The nanobody (VHH) studied here covered a surface of strands, adjoining loops and a helix on a DUF4258 domain-containing protein from Synechococcales. This surface combined aromatic and aliphatic side chains with charged groups and exposed backbone. All structures and effects on binding were computational predictions, and none was measured.

Target sequence: MQFSQHALDKCALYGVNPELVQDALASGETFLDLNRGGSRARVFEFLDRPWVAVLTPDDARVITVYPTDQRTVEARRAGGRWLFLNR

Starting nanobody: QVQLVESGGGLVQAGGSLRLSCAASGYTSSIGSMGWYRQAPGKERELVAGINRSGTATYYADSVKGRFTISRDNAKNTVYLQMNSLKPEDTAVYYCAATSATSRRPSYWGQGTQVTVSS

Computed backbone of the complex, before any changes:
Amino acid sequence: MQFSQHALDKCALYGVNPELVQDALASGETFLDLNRGGSRARVFEFLDRPWVAVLTPDDARVITVYPTDQRTVEARRAGGRWLFLNR
Amino acid sequence: QVQLVESGGGLVQAGGSLRLSCAASGYTSSIGSMGWYRQAPGKERELVAGINRSGTATYYADSVKGRFTISRDNAKNTVYLQMNSLKPEDTAVYYCAATSATSRRPSYWGQGTQVTVSS
Repeated sequence: MQFSQHALDKCALYGVNPELVQDALASGETFLDLNRGGSRARVFEFLDRPWVAVLTPDDARVITVYPTDQRTVEARRAGGRWLFLNR
Repeated sequence: QVQLVESGGGLVQAGGSLRLSCAASGYTSSIGSMGWYRQAPGKERELVAGINRSGTATYYADSVKGRFTISRDNAKNTVYLQMNSLKPEDTAVYYCAATSATSRRPSYWGQGTQVTVSS
């Protein structure tokens, strides 16, 4: 999966190695973001917390990455913003 | 445990309409967003339409926009797909699926209902 320059800049901002982030993405789950017109959010565990990678519709490119928390992930699932697509 | 049961499929002539229903039962508080998927023979399963828990945001595949409408009735734990102006290429098994509210399980799926559109 290819990282955009913005995603690389986010990795630098958060002090994380993009190669390690890319490895962690493999264990994630992808959701359709119903509030963002079909954009995709891949949720994955990294550095003992959940993170989100926003993907292009073809899942070929990471647009951005950011850390989040379990409460937010569960709220997005339960509140119905995120529709599960695949592992 | 959550069970999803689809109904309303069948044989219809092109240009016709069908309404699919997906009734959820069991521990329905664990259900977030819901969607309809379809799989035609020899093709990959594709998302057709999705709806958030409150019914305020929806998604449609380009191939069905303007013809299909997803809705939900949370008092009945049921999601619907109104399919109008049906075409032979809409022929598929239609599956209802729900996103689990917890991260312990990704989703729940029904067994599917056949929709066949004759020319």

Residues are numbered sequentially along each chain, without an antibody numbering scheme. Each round made substitutions in the incumbent, the best nanobody so far, and was compared with it.

## Round 1: N52S and P106L

N52S in CDR2 and P106L in CDR3 together underperformed the starting design in silico by a wide margin. N52 had rested against target G80, while P106 had packed on target F84 and hydrogen-bonded through its backbone to target R77. The variant could not be placed reliably on the target, and neither substitution could be singled out.

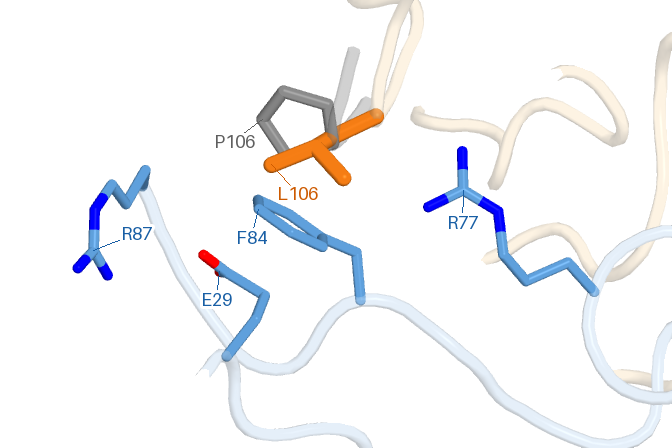
P106L near target R77 and F84, with the old side chain in gray, the new one in orange and target residues in blue. In every panel, a dashed line is a polar contact in that particular model; a bond that most other predictions lack is treated as absent in the text.

## Round 2: T99L

With T99L in CDR3, the nanobody strongly underperformed in silico. The threonine had lain against target F31 and F84 and hydrogen-bonded to the F84 backbone. Leucine has no hydroxyl to make that bond, which may be why no dependable binding mode emerged.

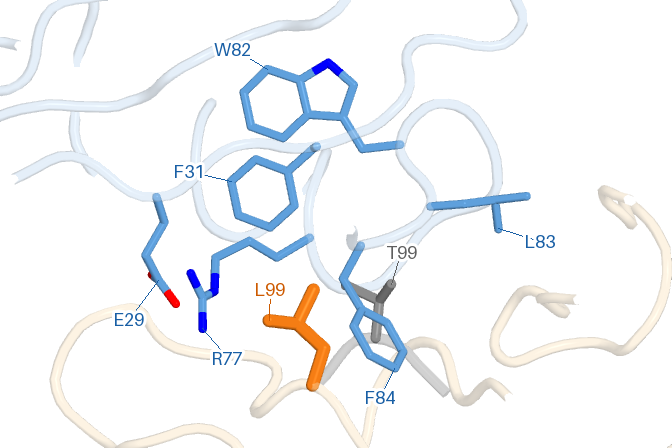
T99L among target F31, R77, W82 and F84.

## Round 3: S33A and Y59W

S33A in CDR1 and Y59W in CDR2 jointly outperformed the starting design in silico and were carried forward. A33 gave up the serine's hydrogen bond to the target W82 backbone but still packed on target G80 and L83. W59 retained the contact with target L32 and lost that with G38.

The interface also shifted elsewhere. Binder N52 gained packing on target L34 and a hydrogen bond to N35, and binder R53 formed a backbone hydrogen bond with target G80. Binder R105 and P106 lost their bonds to target R77, and P106 left F84. Closer seating of CDR2 may have outweighed these losses, although neither substitution could be credited alone.

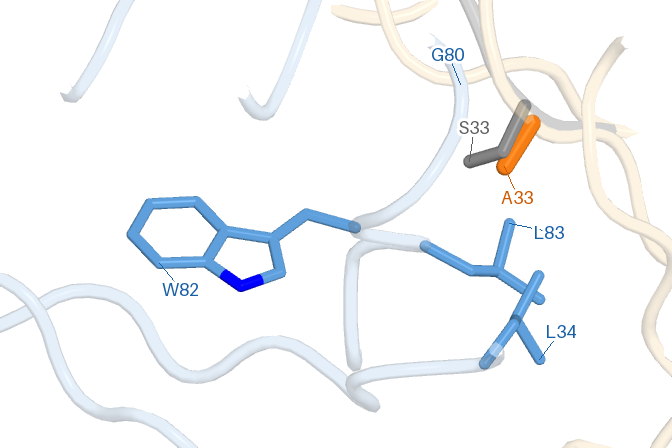
S33A beside target G80, W82 and L83.

## Round 4: T99L and T102Q

The CDR3 pair T99L and T102Q underperformed the incumbent substantially in silico. T99, which now packed on target R77, had hydrogen-bonded to the backbone of target W82 and F84; L99 offered only packing, on F31, R77 and W82. T102 had bonded to target E74 and R77, whereas the longer Q102 held no stable contact. Binder S100 and S103 also lost bonds to target R77 and Q70, suggesting a loosened hold on the helix, and binder L47 left target L85.

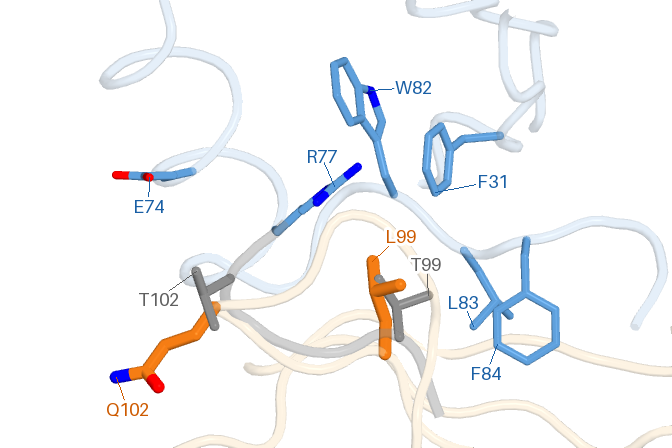
T99L and T102Q with target F31, E74, R77 and W82.

## Round 5: M34V and S100P

Combining M34V in CDR1 with S100P in CDR3 matched the incumbent in silico, and neither was retained. Binder residue 34 only grazed target L83 before and after, and P100 preserved the backbone hydrogen bond to target R77. A new contact between binder A57 and target L34 may have offset losses elsewhere: binder T99 released target R77 and W82, and binder W109 left target F84.

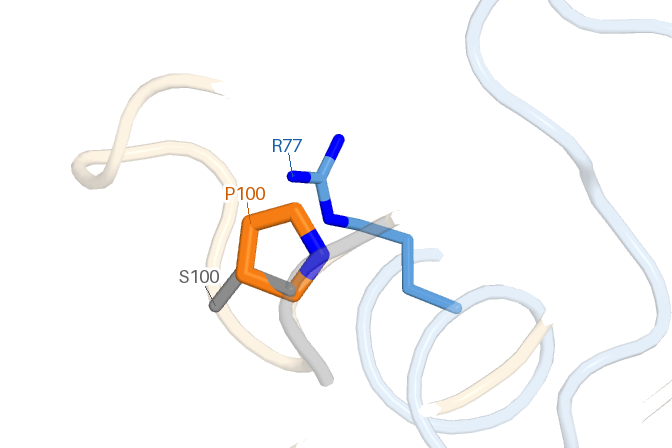
S100P beside target R77.

## Round 6: A33Y and T99L

A33Y with T99L led to marked underperformance in silico. A33 had sat against target G80 and L83, where a tyrosine ring probably lacked room, and leucine again removed the hydroxyl of T99. No reliable complex was predicted, and the two effects could not be separated.

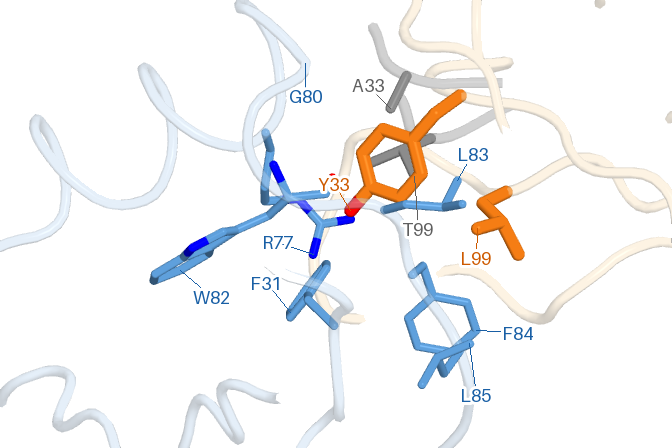
A33Y and T99L near target R77, G80, W82 and L83.

## Round 7: G35W and I51F

The variant carrying G35W in CDR1 and I51F in CDR2 greatly underperformed in silico. G35 and I51 had only brushed target L83 and L34, respectively. The variant had no convincing pose, possibly because the aromatic rings crowded the interface or the nanobody's own fold.

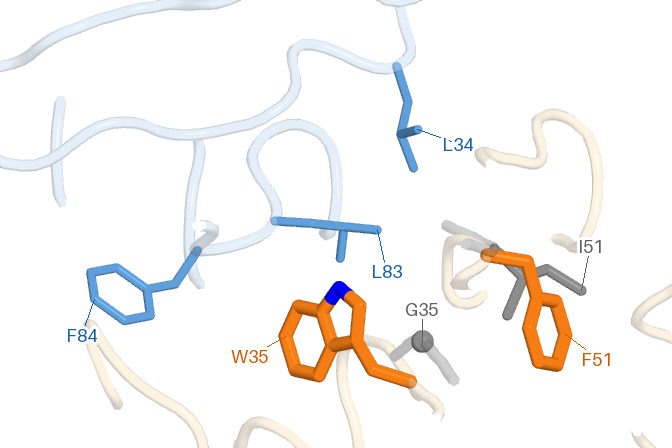
G35W and I51F near target L34, L83 and F84.

## Round 8: G50W and S103D

G50W in CDR2 and S103D in CDR3 underperformed heavily in silico. G50 had lightly touched target L34 and L83, while S103 had hydrogen-bonded to target Q70 and E74 and packed on R77. The new binding mode was uncertain. Either the bulk of tryptophan or repulsion between aspartate and target E74 could have been responsible.

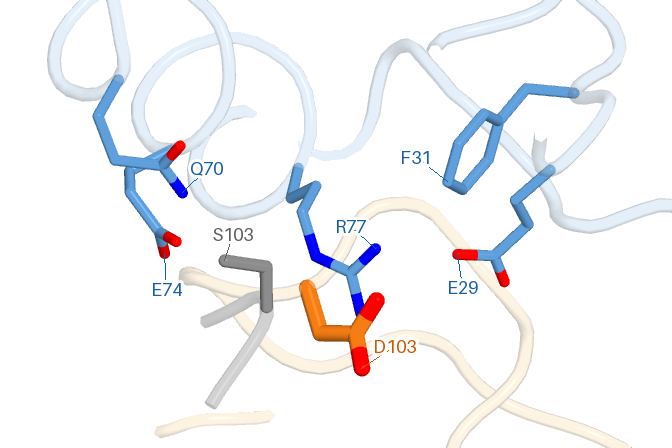
S103D near target Q70, E74 and R77, with the variant laid onto the earlier design's pose.

## Round 9: T99L

Applied alone to the incumbent, T99L underperformed in silico. L99 packed on target F31, R77, W82 and F84, but this apparently did not repay the loss of the threonine's bonds to the W82 and F84 backbone. Binder L47 also lost target L85. The deficit was smaller than in round 4, implying that T102Q had done additional harm there.

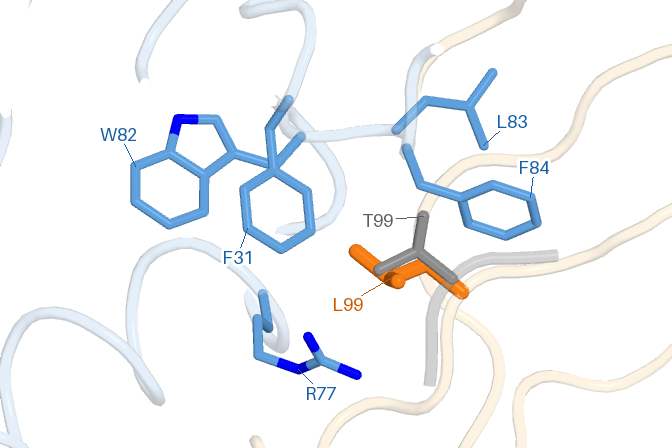
T99L surrounded by target F31, R77, W82 and F84.

## Round 10: I51E and A57R

Two CDR2 substitutions, I51E and A57R, produced a variant that severely underperformed in silico. Both original residues had lain at the margin of target L34, with A57 also near target N35. The variant found no well-defined position on the target. Charge may have been poorly tolerated beside the leucine, or glutamate may have disturbed the nanobody's core.

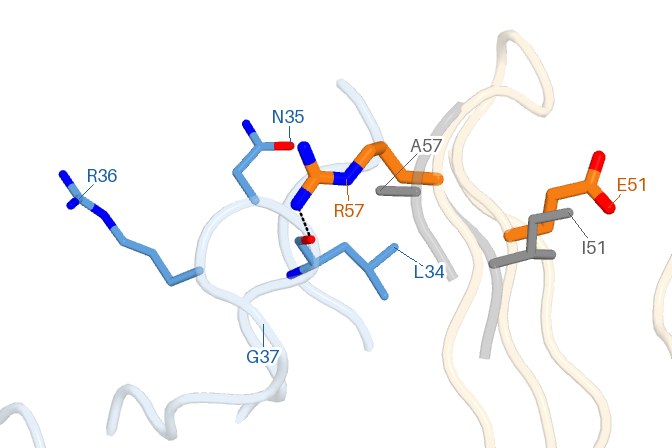
A57R and I51E near target L34, N35 and R36.

## Round 11: T99L and A101P

T99L paired with A101P outperformed the incumbent in silico, and both were kept. L99 exchanged the threonine's hydrogen bonds for packing on target F31, R77, W82, L83 and F84. P101 still rested on target A78 but lost alanine's backbone hydrogen bond to it. Binder A33 moved from target G80 to R81, and binder L47 left target L32.

Comparison with round 9 showed that the proline made the difference when leucine was present. The contacts did not clearly explain why, but its ring may have held CDR3 in a shape that suited L99.

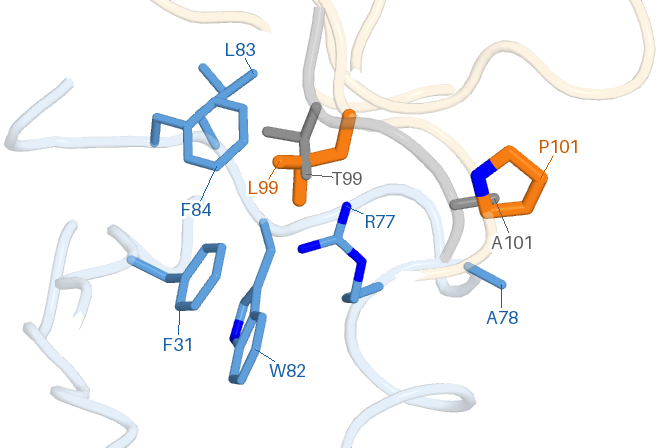
T99L and A101P against target F31, R77, A78, W82 and F84.

## Round 12: P106L

On its own, P106L underperformed by a large margin in silico. P106 no longer had a persistent target contact, and L106 merely skimmed target R77. Binder A33 returned from target R81 to G80 and binder L47 regained target L32, but binder T102 lost its bond to target E74 and binder R53 its packing on G80. The proline therefore probably supported the loop's conformation, which might also have mattered in round 1.

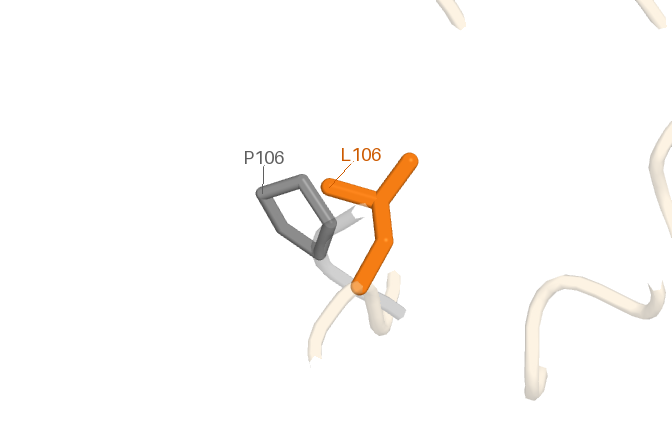
P106L, with no target residue close enough to be drawn.

## Round 13: G32S

The CDR1 substitution G32S sharply underperformed in silico. Binder G32 had made only glancing contact with target G80, yet serine left the complex without a trustworthy pose. The loop may have needed a backbone geometry that glycine adopts most easily.

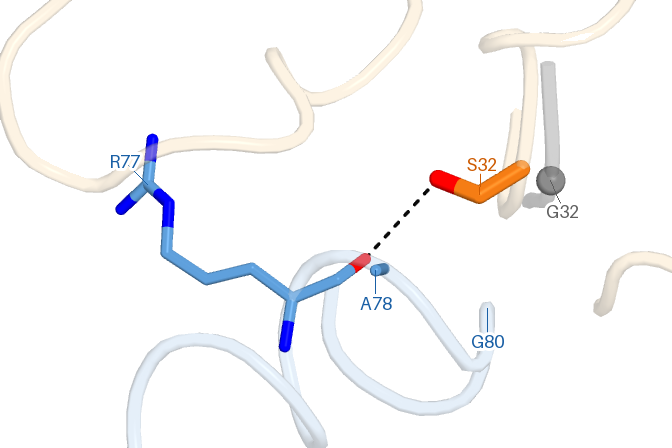
G32S near target R77, A78 and G80.

## Round 14: G35S

Introducing G35S made the nanobody underperform considerably in silico. The glycine had just reached target L83, and the serine variant could not be docked with confidence. Even a small side chain seemed hard to accommodate here.

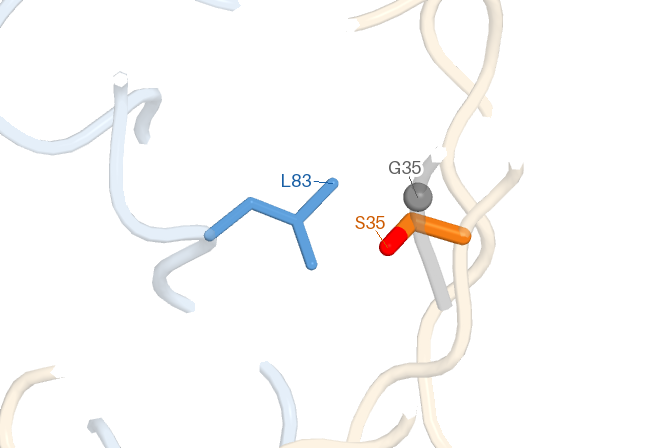
G35S beside target L83.

## Round 15: M34V

M34V alone outperformed the incumbent in silico and was adopted. Valine, like methionine, scarcely contacted target L83, and the only other change was that binder S107 left target F84. The contacts thus did not account for the gain, although valine's preference for strands may have steadied the base of CDR1. The neutral result in round 5 had involved both S100P and an earlier incumbent.

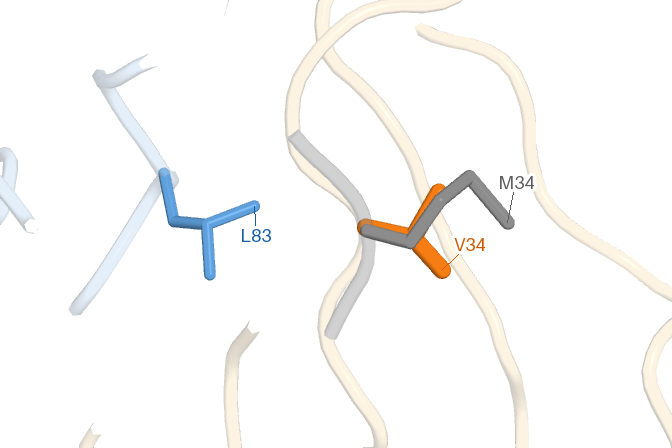
M34V beside target L83.

## Round 16: G35L

Pronounced underperformance in silico followed G35L. In place of glycine's faint contact with target L83, leucine yielded no credible binding mode. Polar, aliphatic and aromatic replacements had all fared poorly here (tryptophan only alongside I51F), pointing to a lack of space.

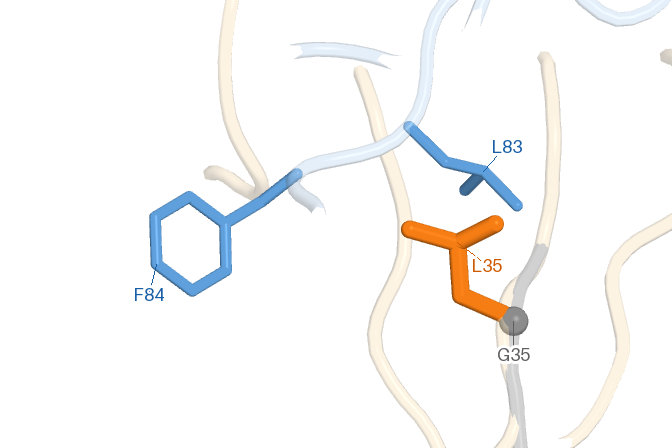
G35L near target L83 and F84, with the variant laid onto the earlier design's pose.

## Round 17: L99Q

L99Q underperformed the incumbent by far in silico. Leucine had packed on target F31, R77 and W82, whereas glutamine lay against L83 and F84 and recovered none of threonine's hydrogen bonds. Binder R53 lost its hold on target G80, while binder A33 shifted from target R81 to G80 and P101 picked up target A78. A flexible amide probably suited this aromatic patch poorly.

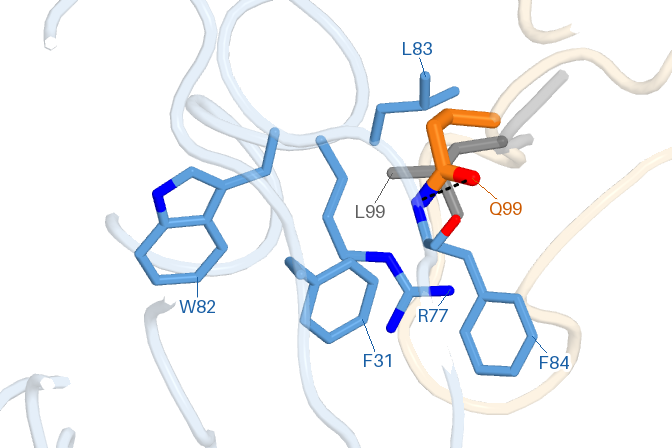
L99Q among target F31, R77, W82, L83 and F84.

## Final design and target preferences

The best design overall came from round 15 and carried S33A, M34V, Y59W, T99L and A101P. It greatly outperformed the starting nanobody in silico, and its interface was predicted with confidence.

Final nanobody: QVQLVESGGGLVQAGGSLRLSCAASGYTSSIGAVGWYRQAPGKERELVAGINRSGTATWYADSVKGRFTISRDNAKNTVYLQMNSLKPEDTAVYYCAALSPTSRRPSYWGQGTQVTVSS

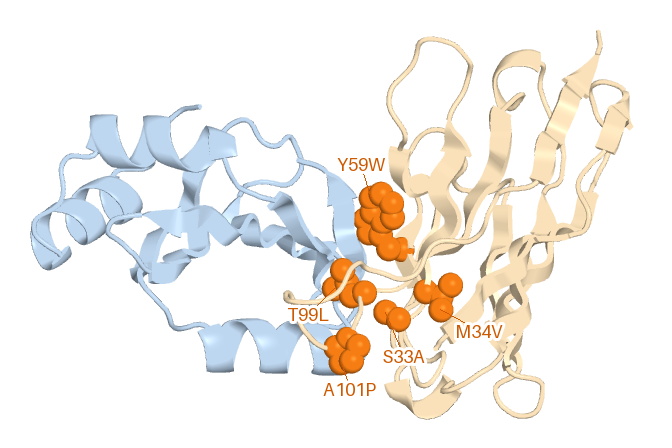
The final complex, with the target in pale blue, the binder in pale orange and side chains that differ from the start as orange spheres.

The predictions favored nonpolar packing over the target's strands. Binder L99 covered target F31, W82 and the helical R77, but leucine improved on threonine only when accompanied by P101. A small A33 sat on target R81 and L83, and an aromatic W59 on target L32 and L34. From the framework, L47 packed on target L83 and L85, and Y37 both packed on target F84 and bonded to its backbone.

Around this patch, the models favored polar partners. The small hydroxyl residues S100, T102 and S103 of the binder hydrogen-bonded to target R77, E74 and Q70 on the helix. Binder N52 bonded to target N35, and binder R53 to the backbone of target A78 and G80.

The predictions also favored binder G32, V34, G35 and P106, which made little direct contact and probably served shape and fit. They argued against any side chain at binder positions 32 and 35, glutamine at 99 and leucine at 106. On the weaker evidence of paired substitutions, they also disfavored bulky rings at 33, 50 and 51, charge at 51 and 57, glutamine at 102, and an acidic residue at 103 facing target E74.